The target is a DUF4145 domain-containing protein from Amycolatopsis.

Target sequence: MNLPPSDGLLDHAKDVLNGSIPVPGGHSARLAAVLARQALEDIVRDLCGARGNRLEHPVKMKSRLIVLSTFYDGWTASTACVAWNGLSNACHHHAFQLTPTVGEVLHLINLVVELNTASKTRPN

Starting minibinder sequence: MSAEEIRAKLRKVLKKKAKKLNSKYKKAIKIIAALVENSDDEEQAEELLALLEEIIEDSKKESKK

The two are predicted to dock like this:
């Protein structure tokens, strides 16, 4: 099964959170976070590629975020970093952490949606 | 675990453990499986496979009741 583009991934994440895509055992927030994380990776990859700023083939998101901060405004780089850190935490399950809340994940999804919208239009 | 080993484990999980799934959760399982297949980071793929196994297990528990 092929993955949808960023818009479709974000739609799936919202559908998981609102129950349109049922998920058992309280895994909704974690699955939604994983979907939003994939969308963010795709968006950041596209932004880095759009400027022709590939000097090397970056394989890690951390490297892509550094490249992003070099060629884009502070809001774009900061928003991507905040979303990445929050979603990475939401995807992990530590023995001493609670599962992420729907509200926390929804906020992070909204950040990724705003970033996606800005990447397709001019900054306001 | 290598990408080949992860894909082999994914196929095993889907065939053996997902044999009698509640159709209610079929879409979520397909989405996670696609994320595993398209992951280019072994650590992320292992994380996603673990999540898939948890979801399949909980789906079976709900089917019993």
């Amino acid at each position: 099964m092929n993955l949808p583009p960023s818009d479709g991934l974000l739609d799936h994440a919202k559908d998981v959170l609102n129950g349109s895509i049922p998920v058992p055992g309280g895994h909704s927030a974690r699955l939604a976070a994983v979907l939003a994380r994939q969308a963010l990776e795709d968006i950041v990859r596209d932004l880095c590629g759009a400027r022709g700023n590939r000097l090397e083939h970056p394989v890690k998101m951390k490297s892509r975020l550094i490249v992003l901060s070099t060629f884009y405004d502070g809001w774009t780089a900061s928003t991507a970093c905040v979303a990445w850190n929050g979603l990475s935490n939401a995807c992990h399950h530590h023995a001493f952490q609670l599962t992420p809340t729907v509200g926390e994940v929804l906020h992070l999804i909204n950040l990724v949606v705003e970033l996606n919208t800005a990447s397709k239009t001019r900054p306001n | 675990m290598s990408a080949e080993e992860i894909r082999a484990k994914l196929r095993k999980v889907l065939k053996k453990k997902a044999k009698k799934l509640n159709s209610k959760y079929k879409k979520a399982i397909k989405i996670i499986a696609a994320l595993v297949e398209n992951s280019d980071d072994e650590e992320q793929a292992e994380e996603l496979l673990a999540l898939l196994e948890e979801i399949i297990e909980d789906s079976k528990k709900e089917s019993k009741k």

Every structure and binding outcome here comes from computation, not from experiment.

With I31T + N38H, the binder is predicted to hold the target just as firmly as the starting design, which serves as the baseline. Ile31, in binder helix 2, lies against target His12, Ile21 and Leu35, while the smaller, polar threonine reaches only Leu35. Histidine takes over from binder Asn38 against target Leu3. The extra reach of isoleucine appears dispensable, and the baseline stays.

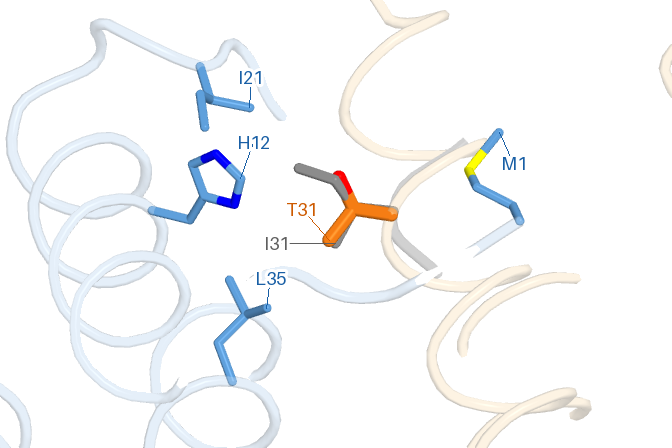
I31T near target His12, Ile21 and Leu35, with the old side chain gray, the new one orange and the target's residues blue. These views use one predicted model apiece and draw its polar contacts as dashes; the text counts only contacts that most of the models share.

I31V + E54K is binding-neutral in the model. Valine, like threonine, keeps only target Leu35. In binder helix 3, Glu54 rests on target His27 and forms a salt bridge with Arg30; lysine keeps the first contact but cannot pair with another positive charge. Binder Asn38 gains a hydrogen bond to the backbone of target Met1. Neither replacement is kept.

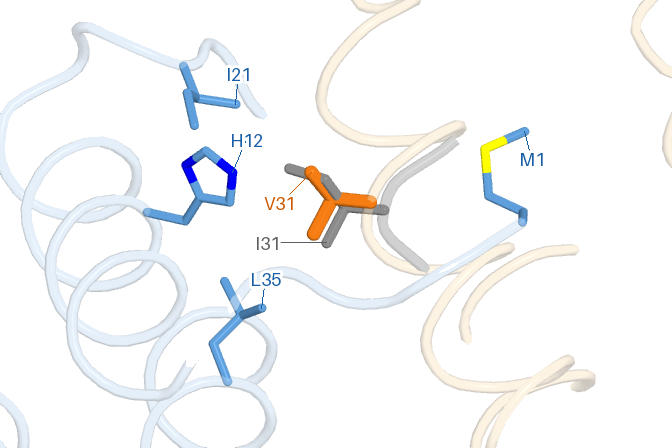
I31V with target Met1, His12, Ile21 and Leu35.

The K27R + E54R variant is predicted to be as good a binder as the baseline. Arginine at binder position 27 leans on target Ile21 as lysine does. Binder Arg54 stays against target His27 without the Arg30 salt bridge, and binder Ile55 slips off target Val23. Charge reversal at 54 is again tolerated, suggesting that the bridge adds little. The baseline stands.

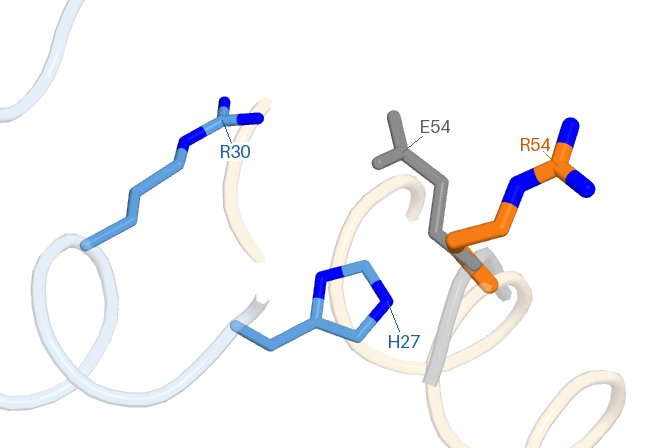
E54R beside target His27 and Arg30.

Y25F + E37D — predicted call: no difference. Both replacements are in binder helix 2. Phenylalanine covers the same target loop residues as tyrosine, Pro22, Val23 and Pro24, so the hydroxyl seems unnecessary on this nonpolar surface. Binder Glu37 only grazes target Met1, whereas Asp37 hydrogen-bonds to its backbone. Binder Ala33 and Asn38 also engage Met1, while Ile55 loses target Val23. The pair is not retained.

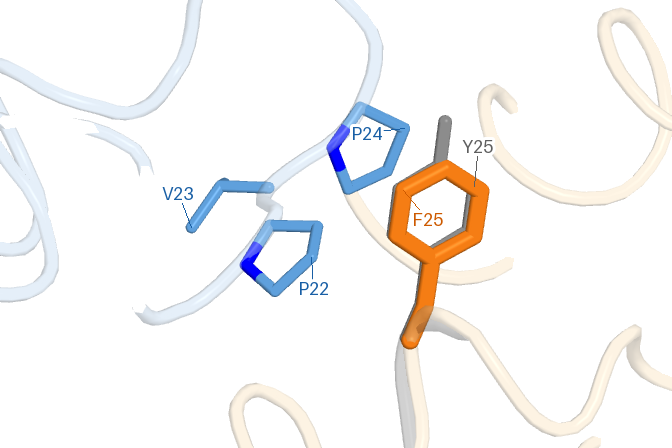
Y25F against target Pro22, Val23 and Pro24.

With E47P + L51F, the binder likely ranks alongside the baseline in predicted binding. Proline removes binder Glu47's salt bridge with target Arg37 and its hydrogen bond to His92. Further along helix 3, Leu51 touches target His27 and Arg30, and the larger phenylalanine adds Leu31. That extra nonpolar contact may offset the losses, though proline generally strains a helix. The baseline is unchanged.

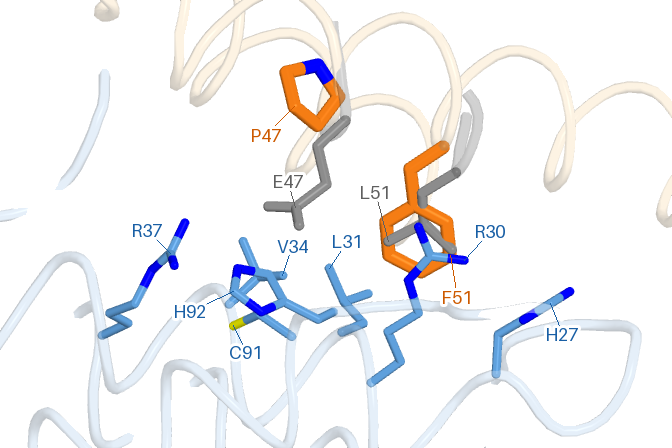
L51F and E47P with target His27, Arg30, Leu31, Arg37 and His92.

With L48W + I55V, the binder is expected to grip the target as firmly as before. Tryptophan extends binder Leu48's contact with target Val34 to Arg37 and Cys91. Shortening binder Ile55 to valine gives up target Val23 but preserves Pro24 and His27. Binder Asp40, in a loop, also pairs with target Arg45. There is evidently room for a large ring at 48, but neither replacement goes forward.

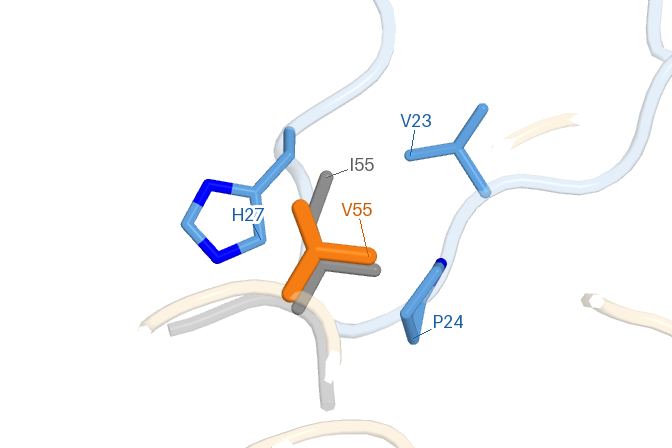
I55V near target Val23, Pro24 and His27.

A28E + E54R is neutral for computed binding. Ala28, in binder helix 2, just brushes target Ile21, Pro22, Val23 and Leu31. Glutamate reaches Ile21 and hydrogen-bonds to target His12, but binder Lys27 and Ile31 both lose Ile21, so one set of contacts seems to displace another. Binder Arg54 sits close to the like-charged target Arg30. The baseline holds.

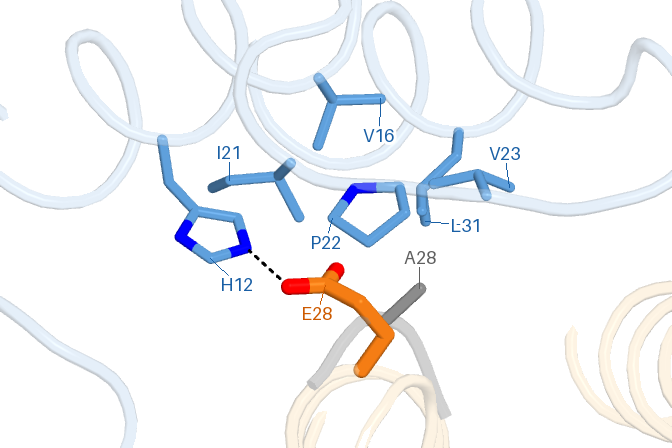
A28E among target His12, Ile21, Pro22, Val23 and Leu31.

The Y25F + E62K variant is modelled as an equally good binder. Phenylalanine again reproduces the contacts of binder Tyr25. Near the end of helix 3, Glu62 touches target Pro24, while lysine finds no lasting partner; binder Lys24 also leaves target Pro22. These peripheral contacts appear to matter little, and the variant is set aside.

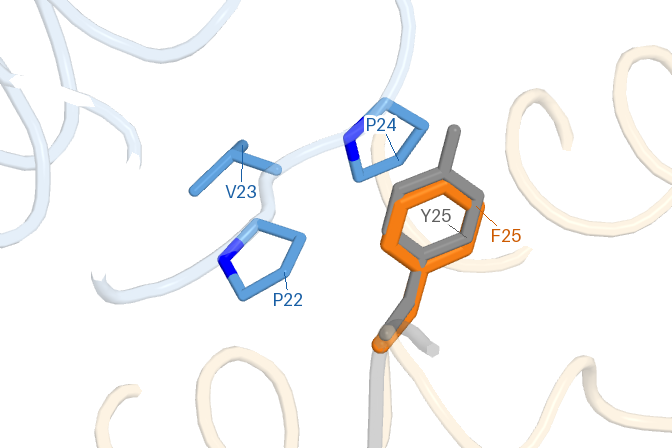
Y25F alongside target Pro22, Val23 and Pro24.

L51Y + I55V — computed call: no difference. Like phenylalanine, tyrosine at binder position 51 adds target Leu31 to His27 and Arg30, and it also hydrogen-bonds to the backbone at His27 and Leu31. Binder Val55 again falls short of target Val23. Hydrogen bonds can bring little net benefit when they replace bonds to water, which may apply here. The baseline remains.

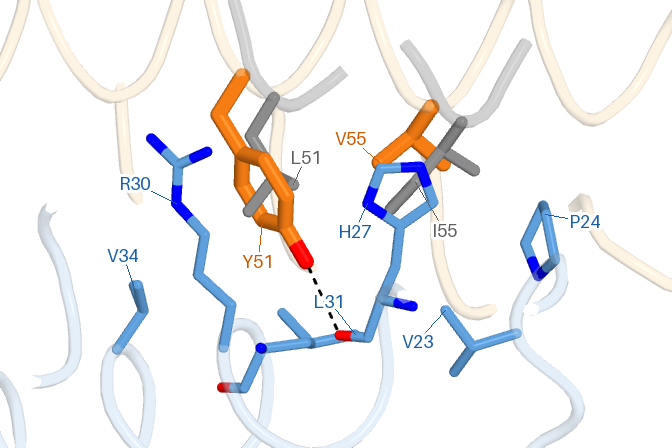
L51Y and I55V with target Val23, Pro24, His27, Arg30 and Leu31.

With L35T + E54K, the binder likely sits level with the baseline in predicted binding. Binder Leu35 contacts target Leu3, Leu35 and Gln38, and the shorter threonine loses Leu3. Binder Lys54 leaves target His27 and lies near the positive Arg30. New links from binder Asp40 to target Arg45 and from binder Gln44 to target Arg37 may compensate. Nothing is carried forward.

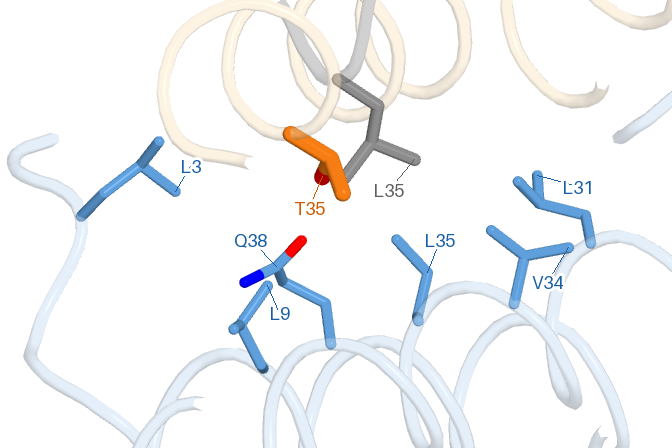
L35T near target Leu3, Leu35 and Gln38.

With Y25H + S63A, the binder is predicted to hold the target more firmly. Histidine, a smaller and more polar ring than tyrosine, lies against the same target Pro22, Val23 and Pro24. Neither serine nor alanine at binder position 63 keeps contact with the target, although alanine generally favors a helix. The contacts do not explain the gain, and neither replacement can be credited alone. This variant becomes the baseline.

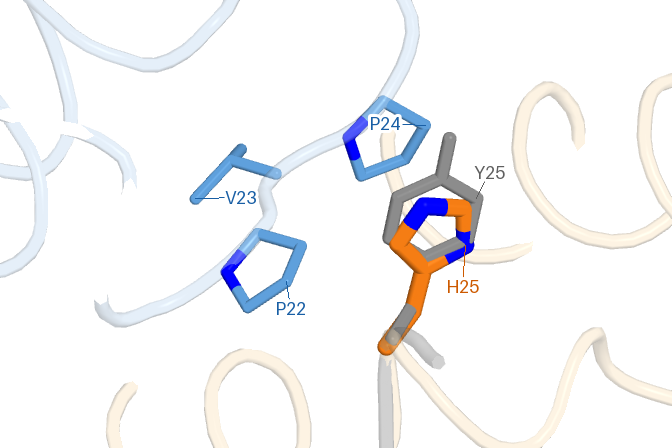
Y25H against target Pro22, Val23 and Pro24.

K24E + A28I is a predicted loss for binding. Glutamate preserves binder Lys24's contact with target Pro22. Isoleucine at 28 presses on target Ile21 and Val23, which alanine only skims, while binder His25 loses Pro22 and Val23 and binder Lys27 loses Ile21. The branched side chain may crowd its neighbors off the target loop, though the charge reversal at 24 could also contribute. Both replacements are dropped.

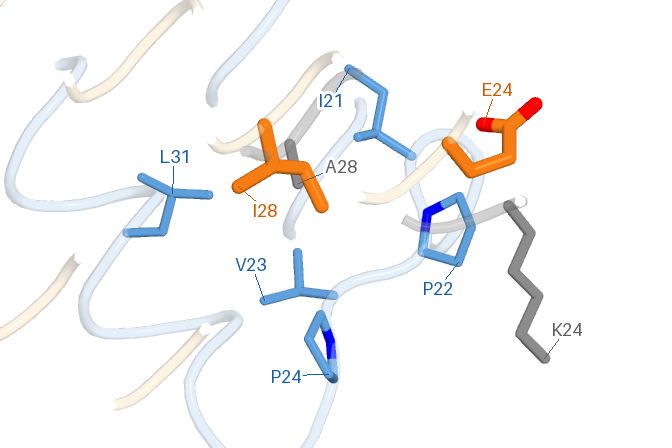
A28I and K24E beside target Ile21, Pro22, Val23 and Pro24.

The K24R + E54K variant is expected to bind as well as the baseline. Arginine at binder position 24 makes only glancing contact with target Pro22. Binder Lys54 keeps target His27 and forfeits the Arg30 salt bridge, again without an evident net cost. The baseline carries on.

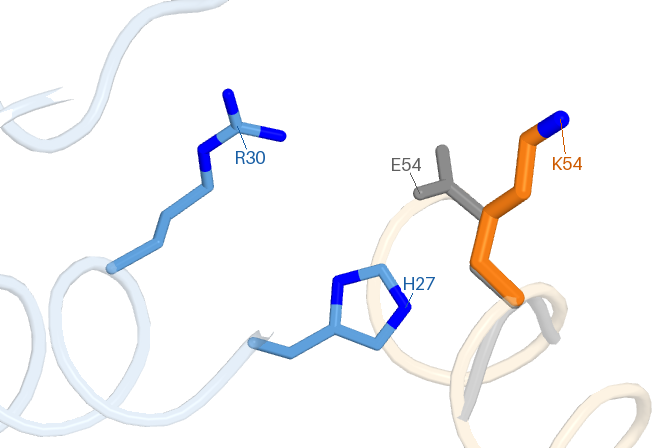
E54K next to target His27 and Arg30.

Q44H + E47A — modelled call: no difference. In binder helix 3, histidine keeps Gln44's contact with target Arg37 and adds Cys91. Alanine loses binder Glu47's hydrogen bond to target His92 and only just reaches Arg30. Together with the proline variant, this suggests that glutamate at 47 is not essential. The pair is not adopted.

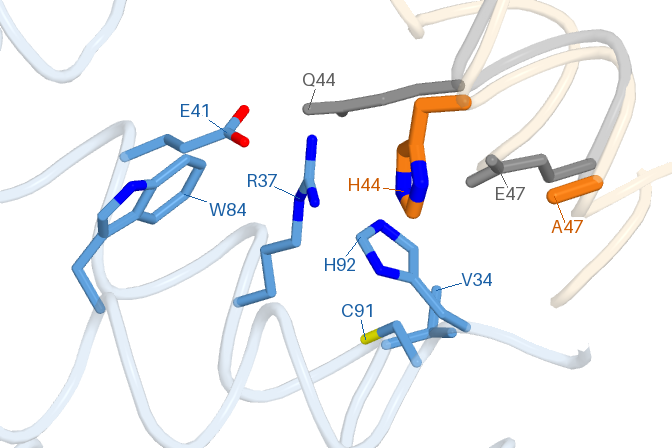
Q44H and E47A with target Arg37, Cys91 and His92.

With H25N + D41N, the binder likely matches the baseline in predicted binding. Asparagine at binder position 25 retains target Pro24 and trades the ring's contacts with Pro22 and Val23 for a hydrogen bond to the Pro22 backbone, which may make up for the lost surface. Neutralizing Asp41, in the binder's loop, removes a salt bridge with target Lys60. The baseline keeps His25 and Asp41.

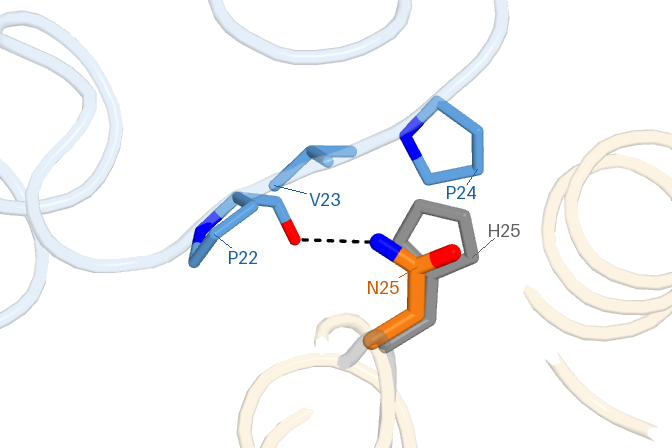
H25N near target Pro22, Val23 and Pro24.

With A28Q + E54Y, the binder is predicted to hold the target far less firmly. The model cannot place it reliably, so there are no new contacts to interpret. Glutamine adds bulk where binder Ala28 faces the target loop, and tyrosine puts a rigid ring where binder Glu54 meets target His27 and Arg30. Yet similarly sized glutamate is tolerated at 28, as are lysine and arginine at 54, so the cause is unresolved. The variant is discarded.

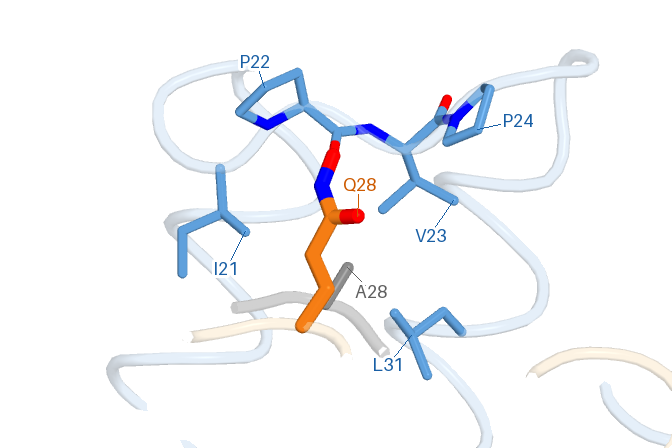
A28Q with target Ile21, Pro22, Val23, Pro24 and Leu31.

H25I + D58S is a loss for computed binding. Isoleucine at binder position 25 touches only target Pro24, with neither a ring's coverage nor asparagine's backbone hydrogen bond. In helix 3, serine keeps binder Asp58's contact with target Pro24 and hydrogen bond to His27, but loses Gly25. Binder Leu35 also parts from target Leu35. A thinner hold on the target loop is a plausible cause, and either replacement could contribute. The baseline stays.

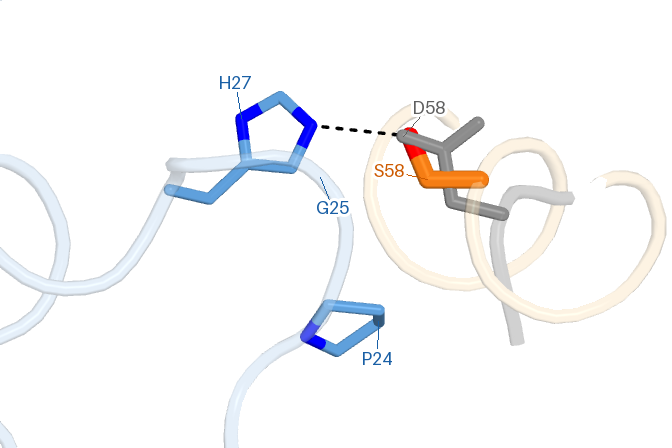
D58S beside target Pro24, Gly25 and His27.

The K17E + I32L variant is predicted to be a better binder than the baseline. Position 17, in binder helix 1, has no persistent target contact as lysine or glutamate. Leucine at 32 meets target Leu31 just as isoleucine does, and binder Leu51 gains target Val34. Leucine's shape may let the helices settle more snugly, or glutamate may ease repulsion in the lysine-rich binder; these effects cannot be separated. Both replacements are kept.

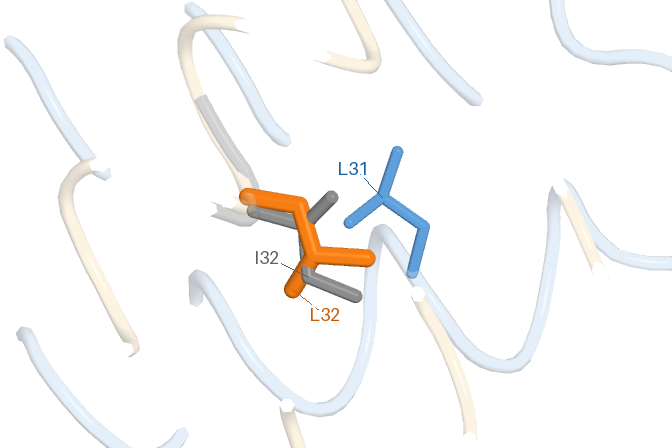
I32L against target Leu31.

This variant, carrying K17E + Y25H + I32L + S63A, is the best overall. Its predicted binding is far better than the starting design's, and its interface is modelled with confidence.

Final sequence: MSAEEIRAKLRKVLKKEAKKLNSKHKKAIKILAALVENSDDEEQAEELLALLEEIIEDSKKEAKK

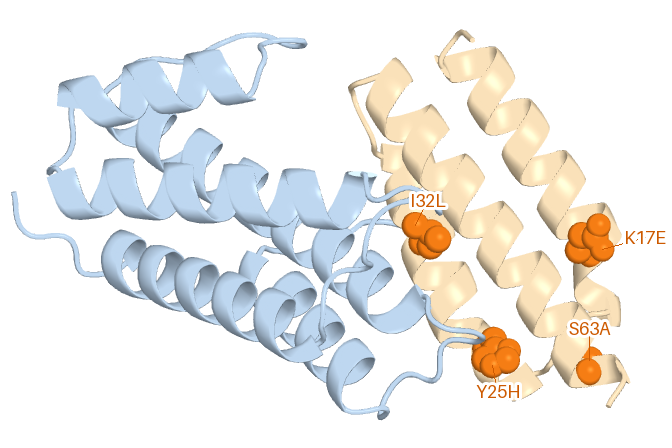
The final complex, with the target pale blue, the binder pale orange and side chains that differ from the start as orange spheres.

The predictions favor a binder whose helices 2 and 3 cover the target's Ile21–Pro24 loop and the nonpolar surface around Leu31, Val34 and Leu35. Binder position 25 suits a ring, with histidine in the best design, or an asparagine that bonds to the loop backbone. Alanine is the safest choice at 28. Nonpolar side chains at 31, 32, 35, 48, 51 and 55 carry the center of the interface, with leucine preferred at 32 in combination with Glu17. Smaller residues are tolerated at 31, 35 and 55, and aromatics at 48 and 51, without a predicted gain. Binder Asp58 supplies a hydrogen bond to target His27.

The salt bridges from binder Asp41, Glu47 and Glu54 to target Lys60, Arg37 and Arg30 appear optional. What the predictions disfavor are the pairs K24E + A28I, H25I + D58S and especially A28Q + E54Y, each of which alters a binder residue facing the target's Pro22–Pro24 stretch.